Changing an antibody Fv against a Rhodococcus YCII-related protein

The starting design is an antibody Fv that sits against a mostly helical surface of its target, a YCII-related domain-containing protein from Rhodococcus. Nothing here is measured: every structure and outcome is a computed prediction.

Target sequence: MPLFVVEYTYSAHTAAGRDTYRSAHRAWLSELVDRQIVIACGPYADDSGAFILVESDTTATVAQLFTQDPFVIHELVPEHRILEWTPVMGRLPISHGNDASDQPQCGNRDHRAEPGQRGRVRTESIDS

Starting design: VH: EVTLKESGPALVKPTQTLTLTCTFSGFSLNHELLGVGWIRQPPGKALEWLANIDSDDEKVYNPSLKNRLTISKDTSKNQVVLTMTNMDPVDTATYYCARVRANLFTVWGQGTMVTVSS VL: DIQMTQSPSSLSASVGDRVTITCLASEDIDNFLAWYQQKPGKAPKLLIYAASNLYSGVPSRFSGSGSGTDYTLTISSLQPEDFATYYCQQSFSKALTFGGGTKVEIK

Backbone model:
């Protein structure tokens, strides 16, 4: 089954709204990870966007699916793009918090939001 | 503030063509993933979707009514127009327009009652 | 077309009651399910999208659940202002369809 990259572009203008809907957004992604549709996802370290790796049939199927993201519904993603991707080499290390984490997680932007620290911040429980 | 308002005739005779205009403000059909849709509701009955048009001029119609419906937009006037041909008394209903995002009807107009009778 | 079957068609309940409304799709709709509230003489209002997410301004006593073909709207503690008809709507197919509605009357 093909792989797709979904890339979100954020702006500072949507940061407060993204804080408001982050729990719903993460629950939506976590459900897709549990169904093995989302392979990995996480925000860029500078809060400029997010990278989401998806296994699906077509670009159109991915586009339809992502209309349901709370961030998209509430107009908190100024721009996104969907590109079919062919992995050639390498591996994808995924952090599951502090060890043998059992469930997949999307990256937790909040532990990156504080000055000089990437620790847990205001919106999530721990590492996600 | 997003608002939509339906306008058109309150009374139509059988076989005539109904033309309804949705005038909206607070958003534009120049934005990605936004659209306007039409839904009707016969008195005391359930909602029935009719048609959507989006910012890319993609049009989608209820398959059971497709041959009777035409939807169009004038982005510069913030208007969407629905035309329904060959009206019949069973088409008596309140007609709503609504803002569409992800095939959800996020904000609705107040509705306009259209009666089809001789 | 995907048929949406709501039950019950009507119910009566007291303020403070927990109310549950069900919506059954004729095929798997993959959580592409919304709930609308319509008060008498008014236009519908979006309550829930993607089966379980509250839309802007919707009180937290409303919740949605379900998957596949079976979906549920729950009002945890019914308030006088919740007297309305509730509709589910699928958006999985391009041919959008609504359920038949559930009228909630407050005793």
């Amino acid at each position: 089954m093909p792989l797709f990259v979904v890339e979100y572009t954020y702006s500072a203008h949507t940061a407060a709204g993204r804080d408001t809907y982050r729990s719903a957004h993460r629950a939506w992604l976590s459900e897709l990870v549990d169904r093995q549709i989302v392979i990995a996802c996480g925000p860029y370290a500078d809060d400029s966007g997010a990278f989401i790796l998806v296994e699906s049939d077509t670009t159109a199927t991915v586009a339809q699916l992502f209309t349901q993201d709370p961030f998209v519904i509430h107009e908190l993603v100024p721009e996104h793009r969907i590109l079919e991707w062919t992995p050639v080499m390498g591996r994808l290390p995924i952090s599951h918090g502090n060890d043998a984490s059992d469930q997949p997680q999307c990256g937790n932007r909040d532990h990156r939001a504080e000055p000089g620290q990437r620790g847990r911040v205001r919106t999530e429980s721990i590492d996600s | 503030e997003v608002t939509l308002k339906e306008s058109g005739p309150a009374l139509v005779k059988p076989t005539q063509t109904l033309t309804l205009t949705c005038t909206f403000s607070g958003f534009s059909l120049n934005h990605e993933l936004l659209g306007v849709g039409w839904i009707r509701q016969p008195p005391g009955k359930a909602l029935e979707w009719l048609a959507n048009i989006d910012s890319d001029d993609e049009k989608v119609y209820n398959p059971s009514l497709k041959n009777r419906l035409t939807i169009s937009k004038d982005t510069s006037k913030n208007q969407v127009v629905l035309t329904m041909t060959n009206m019949d008394p069973v088409d008596t209903a309140t007609y709503y327009c609504a803002r569409v995002r992800a095939n959800l009807f996020t904000v609705w107009g107040q509705g306009t009652m259209v009666t089809v009778s001789s | 077309d995907i048929q949406m079957t709501q039950s019950p068609s009507s119910l009566s309940a007291s303020v403070g009651d927990r109310v549950t409304i069900t919506c059954l799709a004729s095929e798997d709709i993959d959580n592409f399910l919304a709930w609308y509230q319509q008060k008498p003489g008014k236009a519908p209002k979006l309550l829930i999208y993607a089966a379980s997410n509250l839309y802007s301004g919707v009180p937290s006593r409303f919740s949605g659940s379900g998957s596949g073909t079976d979906y549920t709207l729950t009002i945890s503690s019914l308030q006088p202002e919740d007297f309305a008809t509730y509709y589910c709507q699928q958006s999985f197919s391009k041919a959008l369809t609504f359920g038949g509605g559930t009228k909630v009357e407050i005793k």

Binder residues carry the prefix H: or L: for the heavy or light chain, and residues without a prefix belong to the target. Numbering runs sequentially along each chain, not by an antibody scheme.

In the light chain, L:Tyr49 lies against Pro70, Ile73 and His74 and hydrogen bonds to His74, while L:Tyr55 also meets Ile73 and His74. L:Asp30 forms a salt bridge with Arg35, L:Phe32 rests on Gln64 and Gln68, and L:Phe92 makes a backbone hydrogen bond to Gln64. From CDR-H3, H:Arg99 forms a salt bridge with Glu75, H:Arg101 touches Glu75 and hydrogen bonds to the backbone of Val72 and Ile73, and H:Ala102 contacts Thr67. Each step changes the parent, meaning the best design so far, and is judged against it.

L:N53F replaces a CDR-L2 asparagine that only grazes Ala24 and Pro70. Is this version expected to be a better binder than the parent? Yes, it is predicted to be far better, and it becomes the parent. L:Phe53 packs against Ala24, Ala27, Trp28 and Pro70, the pose shifts, and H:Arg101 gains packing with Ile73. The patch around Trp28 is largely nonpolar, so a broad hydrophobic ring probably covers it better than a short polar amide can.

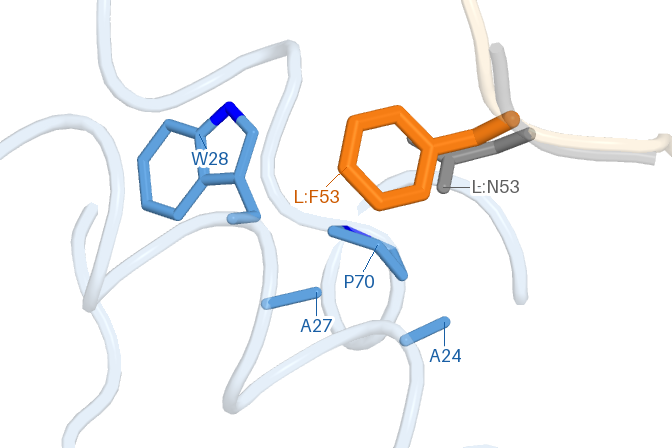
L:N53F beside Ala24, Ala27, Trp28 and Pro70, with the old side chain gray, the new one orange and the target's residues blue. These views use one predicted model apiece and draw its polar contacts as dashes; the text goes by what most predictions agree on, which may be fewer bonds.

L:Y55F removes the hydroxyl from the CDR-L2 tyrosine that rests on Ile73 and His74. Is this variant predicted to be the better binder? No, it is predicted to be comparable, and the parent stays. Phenylalanine meets the same residues, although the pose shifts and H:Arg101 loses its packing with Ile73. The ring seems to supply most of what this position contributes.

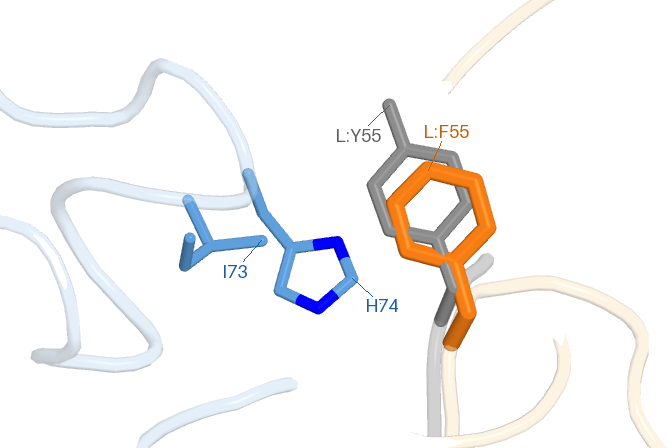
L:Y55F with the target's Ile73 and His74.

L:Y49L puts leucine in place of the framework tyrosine that covers Pro70, Ile73 and His74 and hydrogen bonds to His74. Would it leave the Fv binding any differently? Yes, far more weakly in the prediction, so the change is dropped. The variant has no reliable placement on the target, and its contacts cannot be read. Leucine is hydrophobic but lacks both the flat ring and the hydroxyl, which suggests that hydrophobicity alone is not enough here.

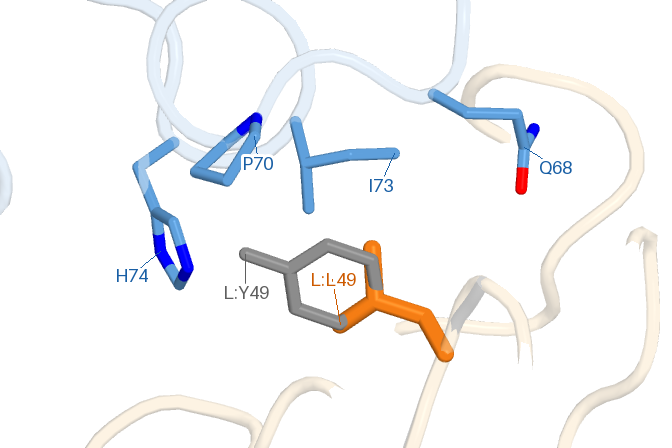
L:Y49L laid onto the parent's pose, with Gln68, Pro70, Ile73 and His74.

L:Y55S trades the ring lying on Ile73 and His74 for a small polar side chain. Does this make the binder less effective? Yes, it is predicted to bind less well, and tyrosine stays. Serine makes no lasting contact with the target. In the shifted pose L:Ala50 reaches Gln68, while H:Arg101 no longer packs against Ile73. That packing also disappears with L:Y55F at no clear cost, so the missing ring is the likelier cause.

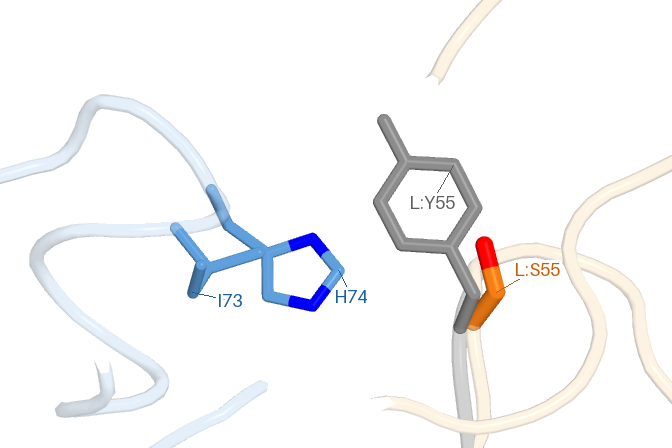
L:Y55S with the target's Ile73 and His74.

L:Y49W brings a larger ring to the framework site where tyrosine touches Pro70 and Ile73 and hydrogen bonds to His74. Is this version a better binder than the parent? No, it is computed to be a far poorer one and is set aside. Its pose is too uncertain to interpret. Being aromatic is apparently not enough either: the indole may be too bulky, or may fail to put a polar group where tyrosine holds its hydroxyl.

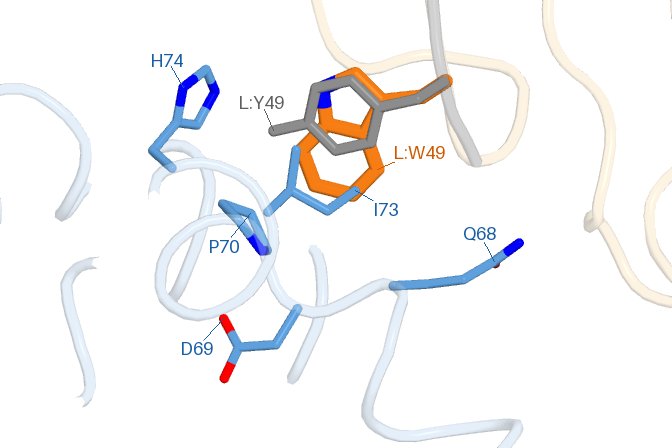
L:Y49W with Gln68, Asp69, Pro70, Ile73 and His74.

H:D54Q removes a negative charge from CDR-H2, at an aspartate with no persistent target contact. Is this variant predicted to bind better? No, it comes out comparable, and the parent is kept. Glutamine finds no steady partner either, so the position probably lies outside the working interface.

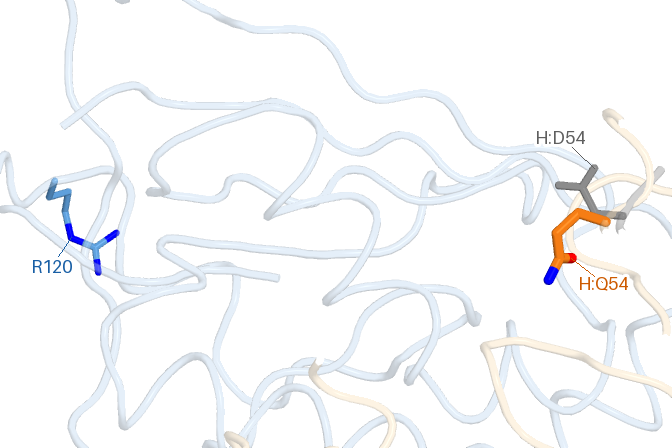
H:D54Q with the target's Arg120.

H:D56Q makes the same exchange at a nearby CDR-H2 aspartate, which likewise has no stable hold on the target. Would the Fv bind any differently? No, predicted binding is essentially unchanged, and the change is not carried forward. The longer, neutral side chain gains no lasting contact, suggesting that this charge also matters little to the interface.

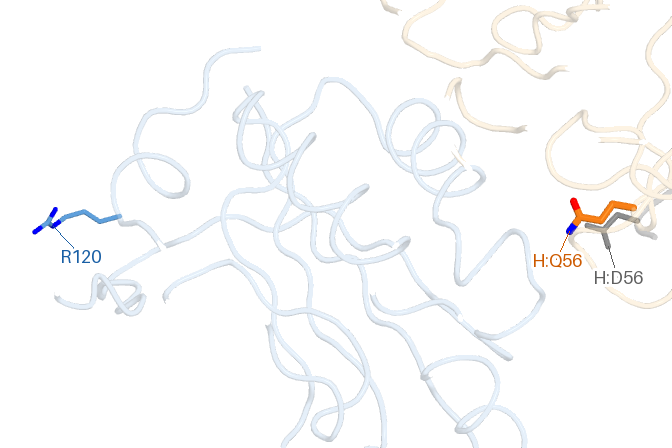
H:D56Q with the target's Arg120.

L:Y55L swaps the CDR-L2 ring on Ile73 and His74 for a branched aliphatic side chain. Does it render the binder less effective? Yes, far less effective by prediction, so the parent stands. No dependable pose emerges. Since phenylalanine is tolerated, the site seems to need a flat aromatic face more than hydrophobicity as such. The contacts do not explain why leucine costs more than serine.

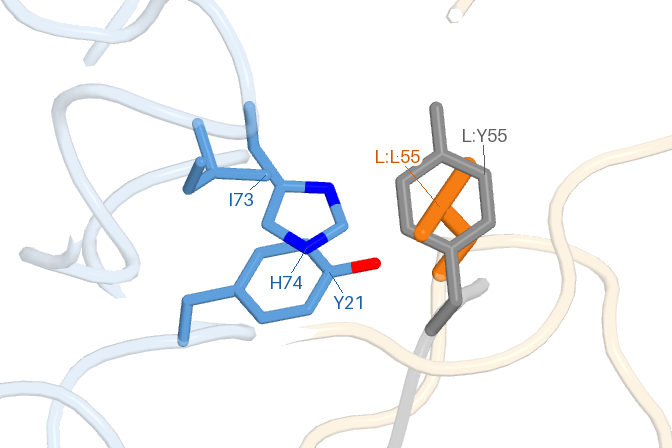
L:Y55L with Tyr21, Ile73 and His74.

L:F92Y adds a hydroxyl to the CDR-L3 residue that makes a backbone hydrogen bond to Gln64. Is this version a better binder than the parent? No, the two are modelled as on par, and phenylalanine remains. Tyrosine makes the same bond. A backbone interaction does not depend on the tip of the ring, which is probably why the hydroxyl makes little difference.

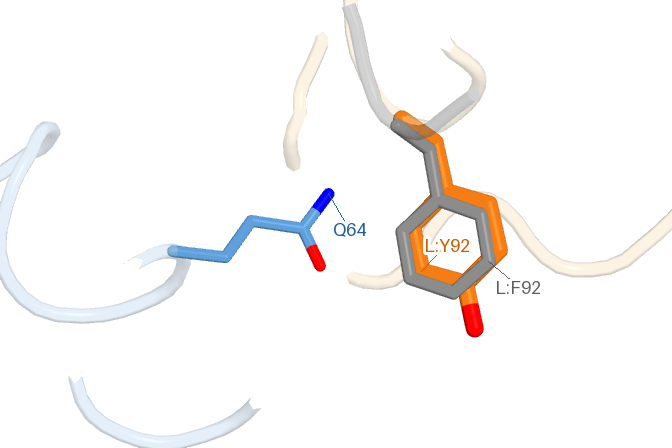
L:F92Y with the target's Gln64.

H:R101W replaces the CDR-H3 arginine that lies against Ile73 and Glu75 and hydrogen bonds to the backbone of Val72 and Ile73. Is this variant predicted to be the better binder? Yes, it is predicted to be better and becomes the parent, with L:N53F still in place. Tryptophan keeps the same packing and hydrogen bond partners. As the pose shifts, H:Leu33 meets Thr67, H:Leu104 meets Ile73 and L:Ser56 hydrogen bonds to His74, while H:Ala102 leaves Thr67. An indole can donate a hydrogen bond, as arginine can, and its broad, rigid face may seat the surrounding loops more snugly. The positive charge seems dispensable, perhaps because H:Arg99 already pairs with Glu75.

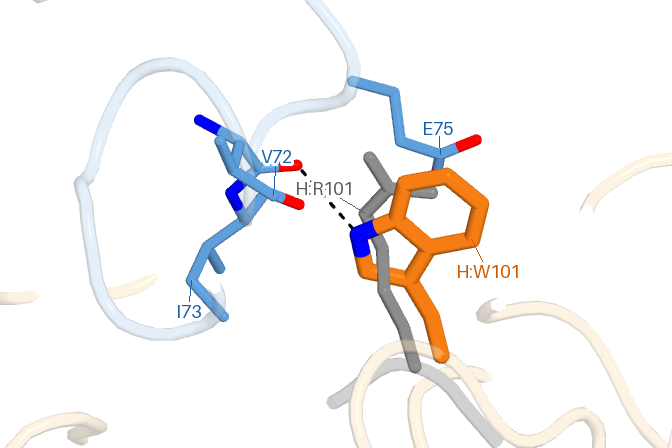
H:R101W with Val72, Ile73 and Glu75.

L:Y55R puts a long, charged side chain where tyrosine presses on Ile73 and His74. Would the Fv bind any differently from its new parent? Yes, it is expected to bind far more weakly, and the change is discarded. Arginine only brushes His74, and the shifted pose loses both the contact of H:Leu33 with Thr67 and the bond from L:Ser56 to His74. A flexible cation is probably a poor substitute for a ring beside nonpolar Ile73, in keeping with the other nonaromatic residues tried here.

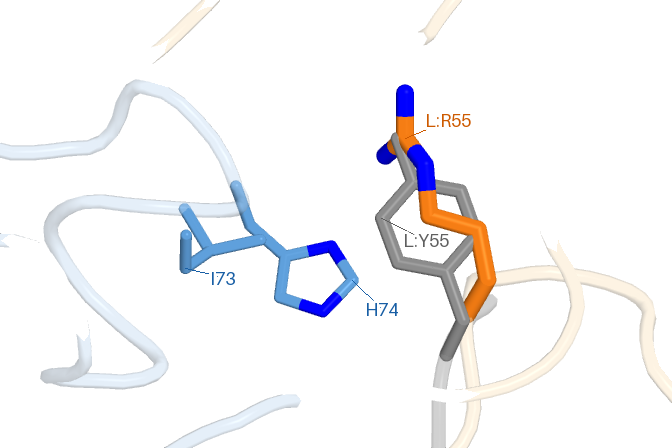
L:Y55R with the target's Ile73 and His74.

L:L54H alters a CDR-L2 leucine that makes only glancing contact with His74. Does it make the binder less effective? No, it is predicted to be about equally effective, and the parent is retained. The histidine also just skims His74, while the pose shifts and L:Ser56 loses its bond to that residue. Although this position lies between two important rings, its own side chain seems to contribute little, and the serine's bond appears not to be essential.

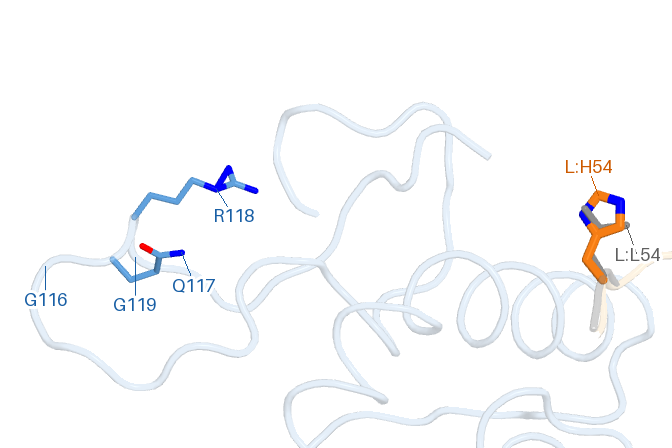
L:L54H with Gly116, Gln117, Arg118 and Gly119.

L:Y49R offers arginine in place of the framework tyrosine that lies across Pro70, Ile73 and His74 and hydrogen bonds to the histidine. Is this version a better binder than the parent? No, it is predicted to be far poorer, so tyrosine is kept. As with leucine and tryptophan, there is no trustworthy pose to inspect. Arginine can donate hydrogen bonds, but it would bring a charge to a partly nonpolar surface. Together these variants suggest a need for tyrosine's particular shape, though none tests its hydroxyl alone.

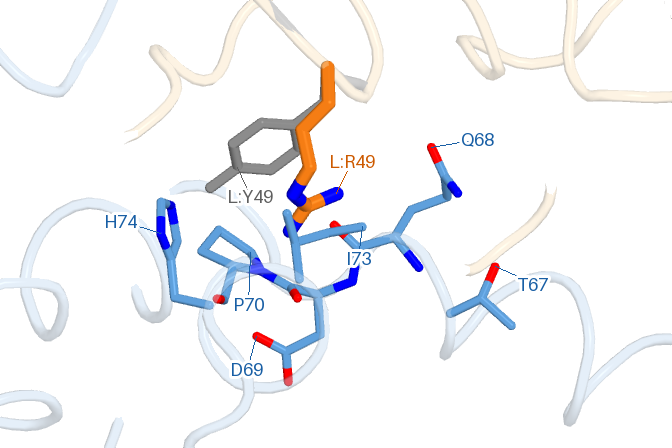
L:Y49R laid onto the parent's pose, with Thr67, Gln68, Asp69, Pro70, Ile73 and His74.

H:L104R replaces the CDR-H3 leucine that sits against Ile73. Does this render the binder less effective? Yes, its predicted binding is weaker, and leucine stays. Arginine still touches Ile73 and adds a hydrogen bond to Gln68, while H:Ala102 regains Thr67 and L:Asn31 gains a backbone hydrogen bond to Gln68. These added contacts do not explain the decline. One possibility is that stripping water from a charged group near Ile73 costs more than the new bonds repay.

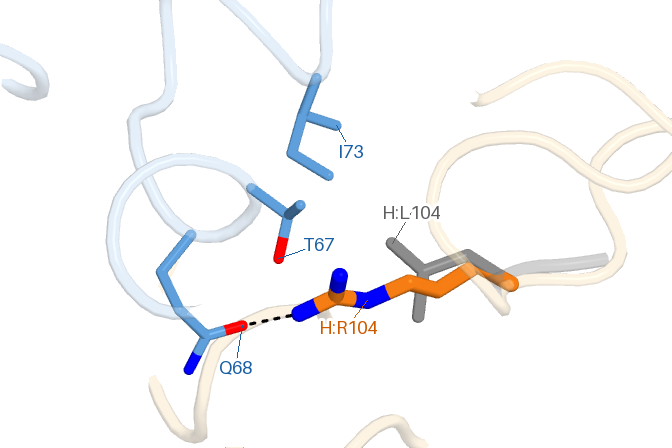
H:L104R with Thr67, Gln68 and Ile73.

The best design overall carries L:N53F and H:R101W. It is predicted to bind far better than the starting design, and its interface is modelled with confidence.

Final design: VH: EVTLKESGPALVKPTQTLTLTCTFSGFSLNHELLGVGWIRQPPGKALEWLANIDSDDEKVYNPSLKNRLTISKDTSKNQVVLTMTNMDPVDTATYYCARVWANLFTVWGQGTMVTVSS VL: DIQMTQSPSSLSASVGDRVTITCLASEDIDNFLAWYQQKPGKAPKLLIYAASFLYSGVPSRFSGSGSGTDYTLTISSLQPEDFATYYCQQSFSKALTFGGGTKVEIK

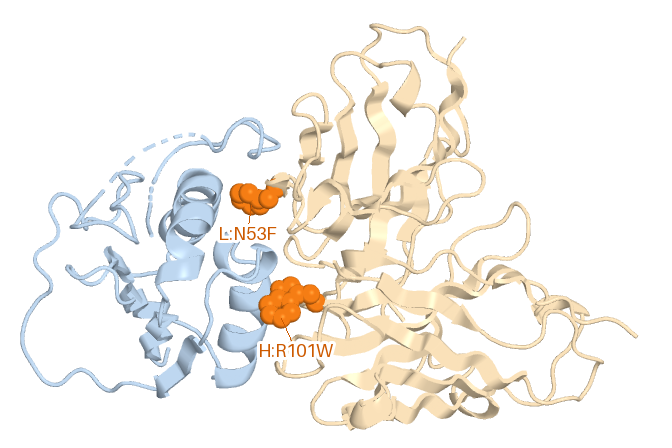
The whole final complex, with the target pale blue, the binder pale orange and the side chains of L:Phe53 and H:Trp101 as orange spheres.

The predictions favor a binder that surrounds the target's Pro70, Ile73 and His74 with aromatic rings. That means tyrosine at L:49, tyrosine or phenylalanine at L:55, and phenylalanine at L:53 to extend the packing to Ala24, Ala27 and Trp28. In the heavy chain they favor tryptophan at H:101, which combines packing with hydrogen bonding to the target's backbone, and nonpolar leucine over arginine at H:104.

Around this core, the final model has salt bridges from H:Arg99 to Glu75 and from L:Asp30 to Arg35, packing by H:Leu33 and L:Phe32, and hydrogen bonds from L:Ser56 to Tyr21 and His74, though none of those binder residues is varied. The changes tried at H:54, H:56, L:54 and L:92 make little difference. The predictions argue against replacing L:Tyr49, giving up the ring at L:55, or putting arginine at L:49, L:55 or H:104, even where it adds hydrogen bonds.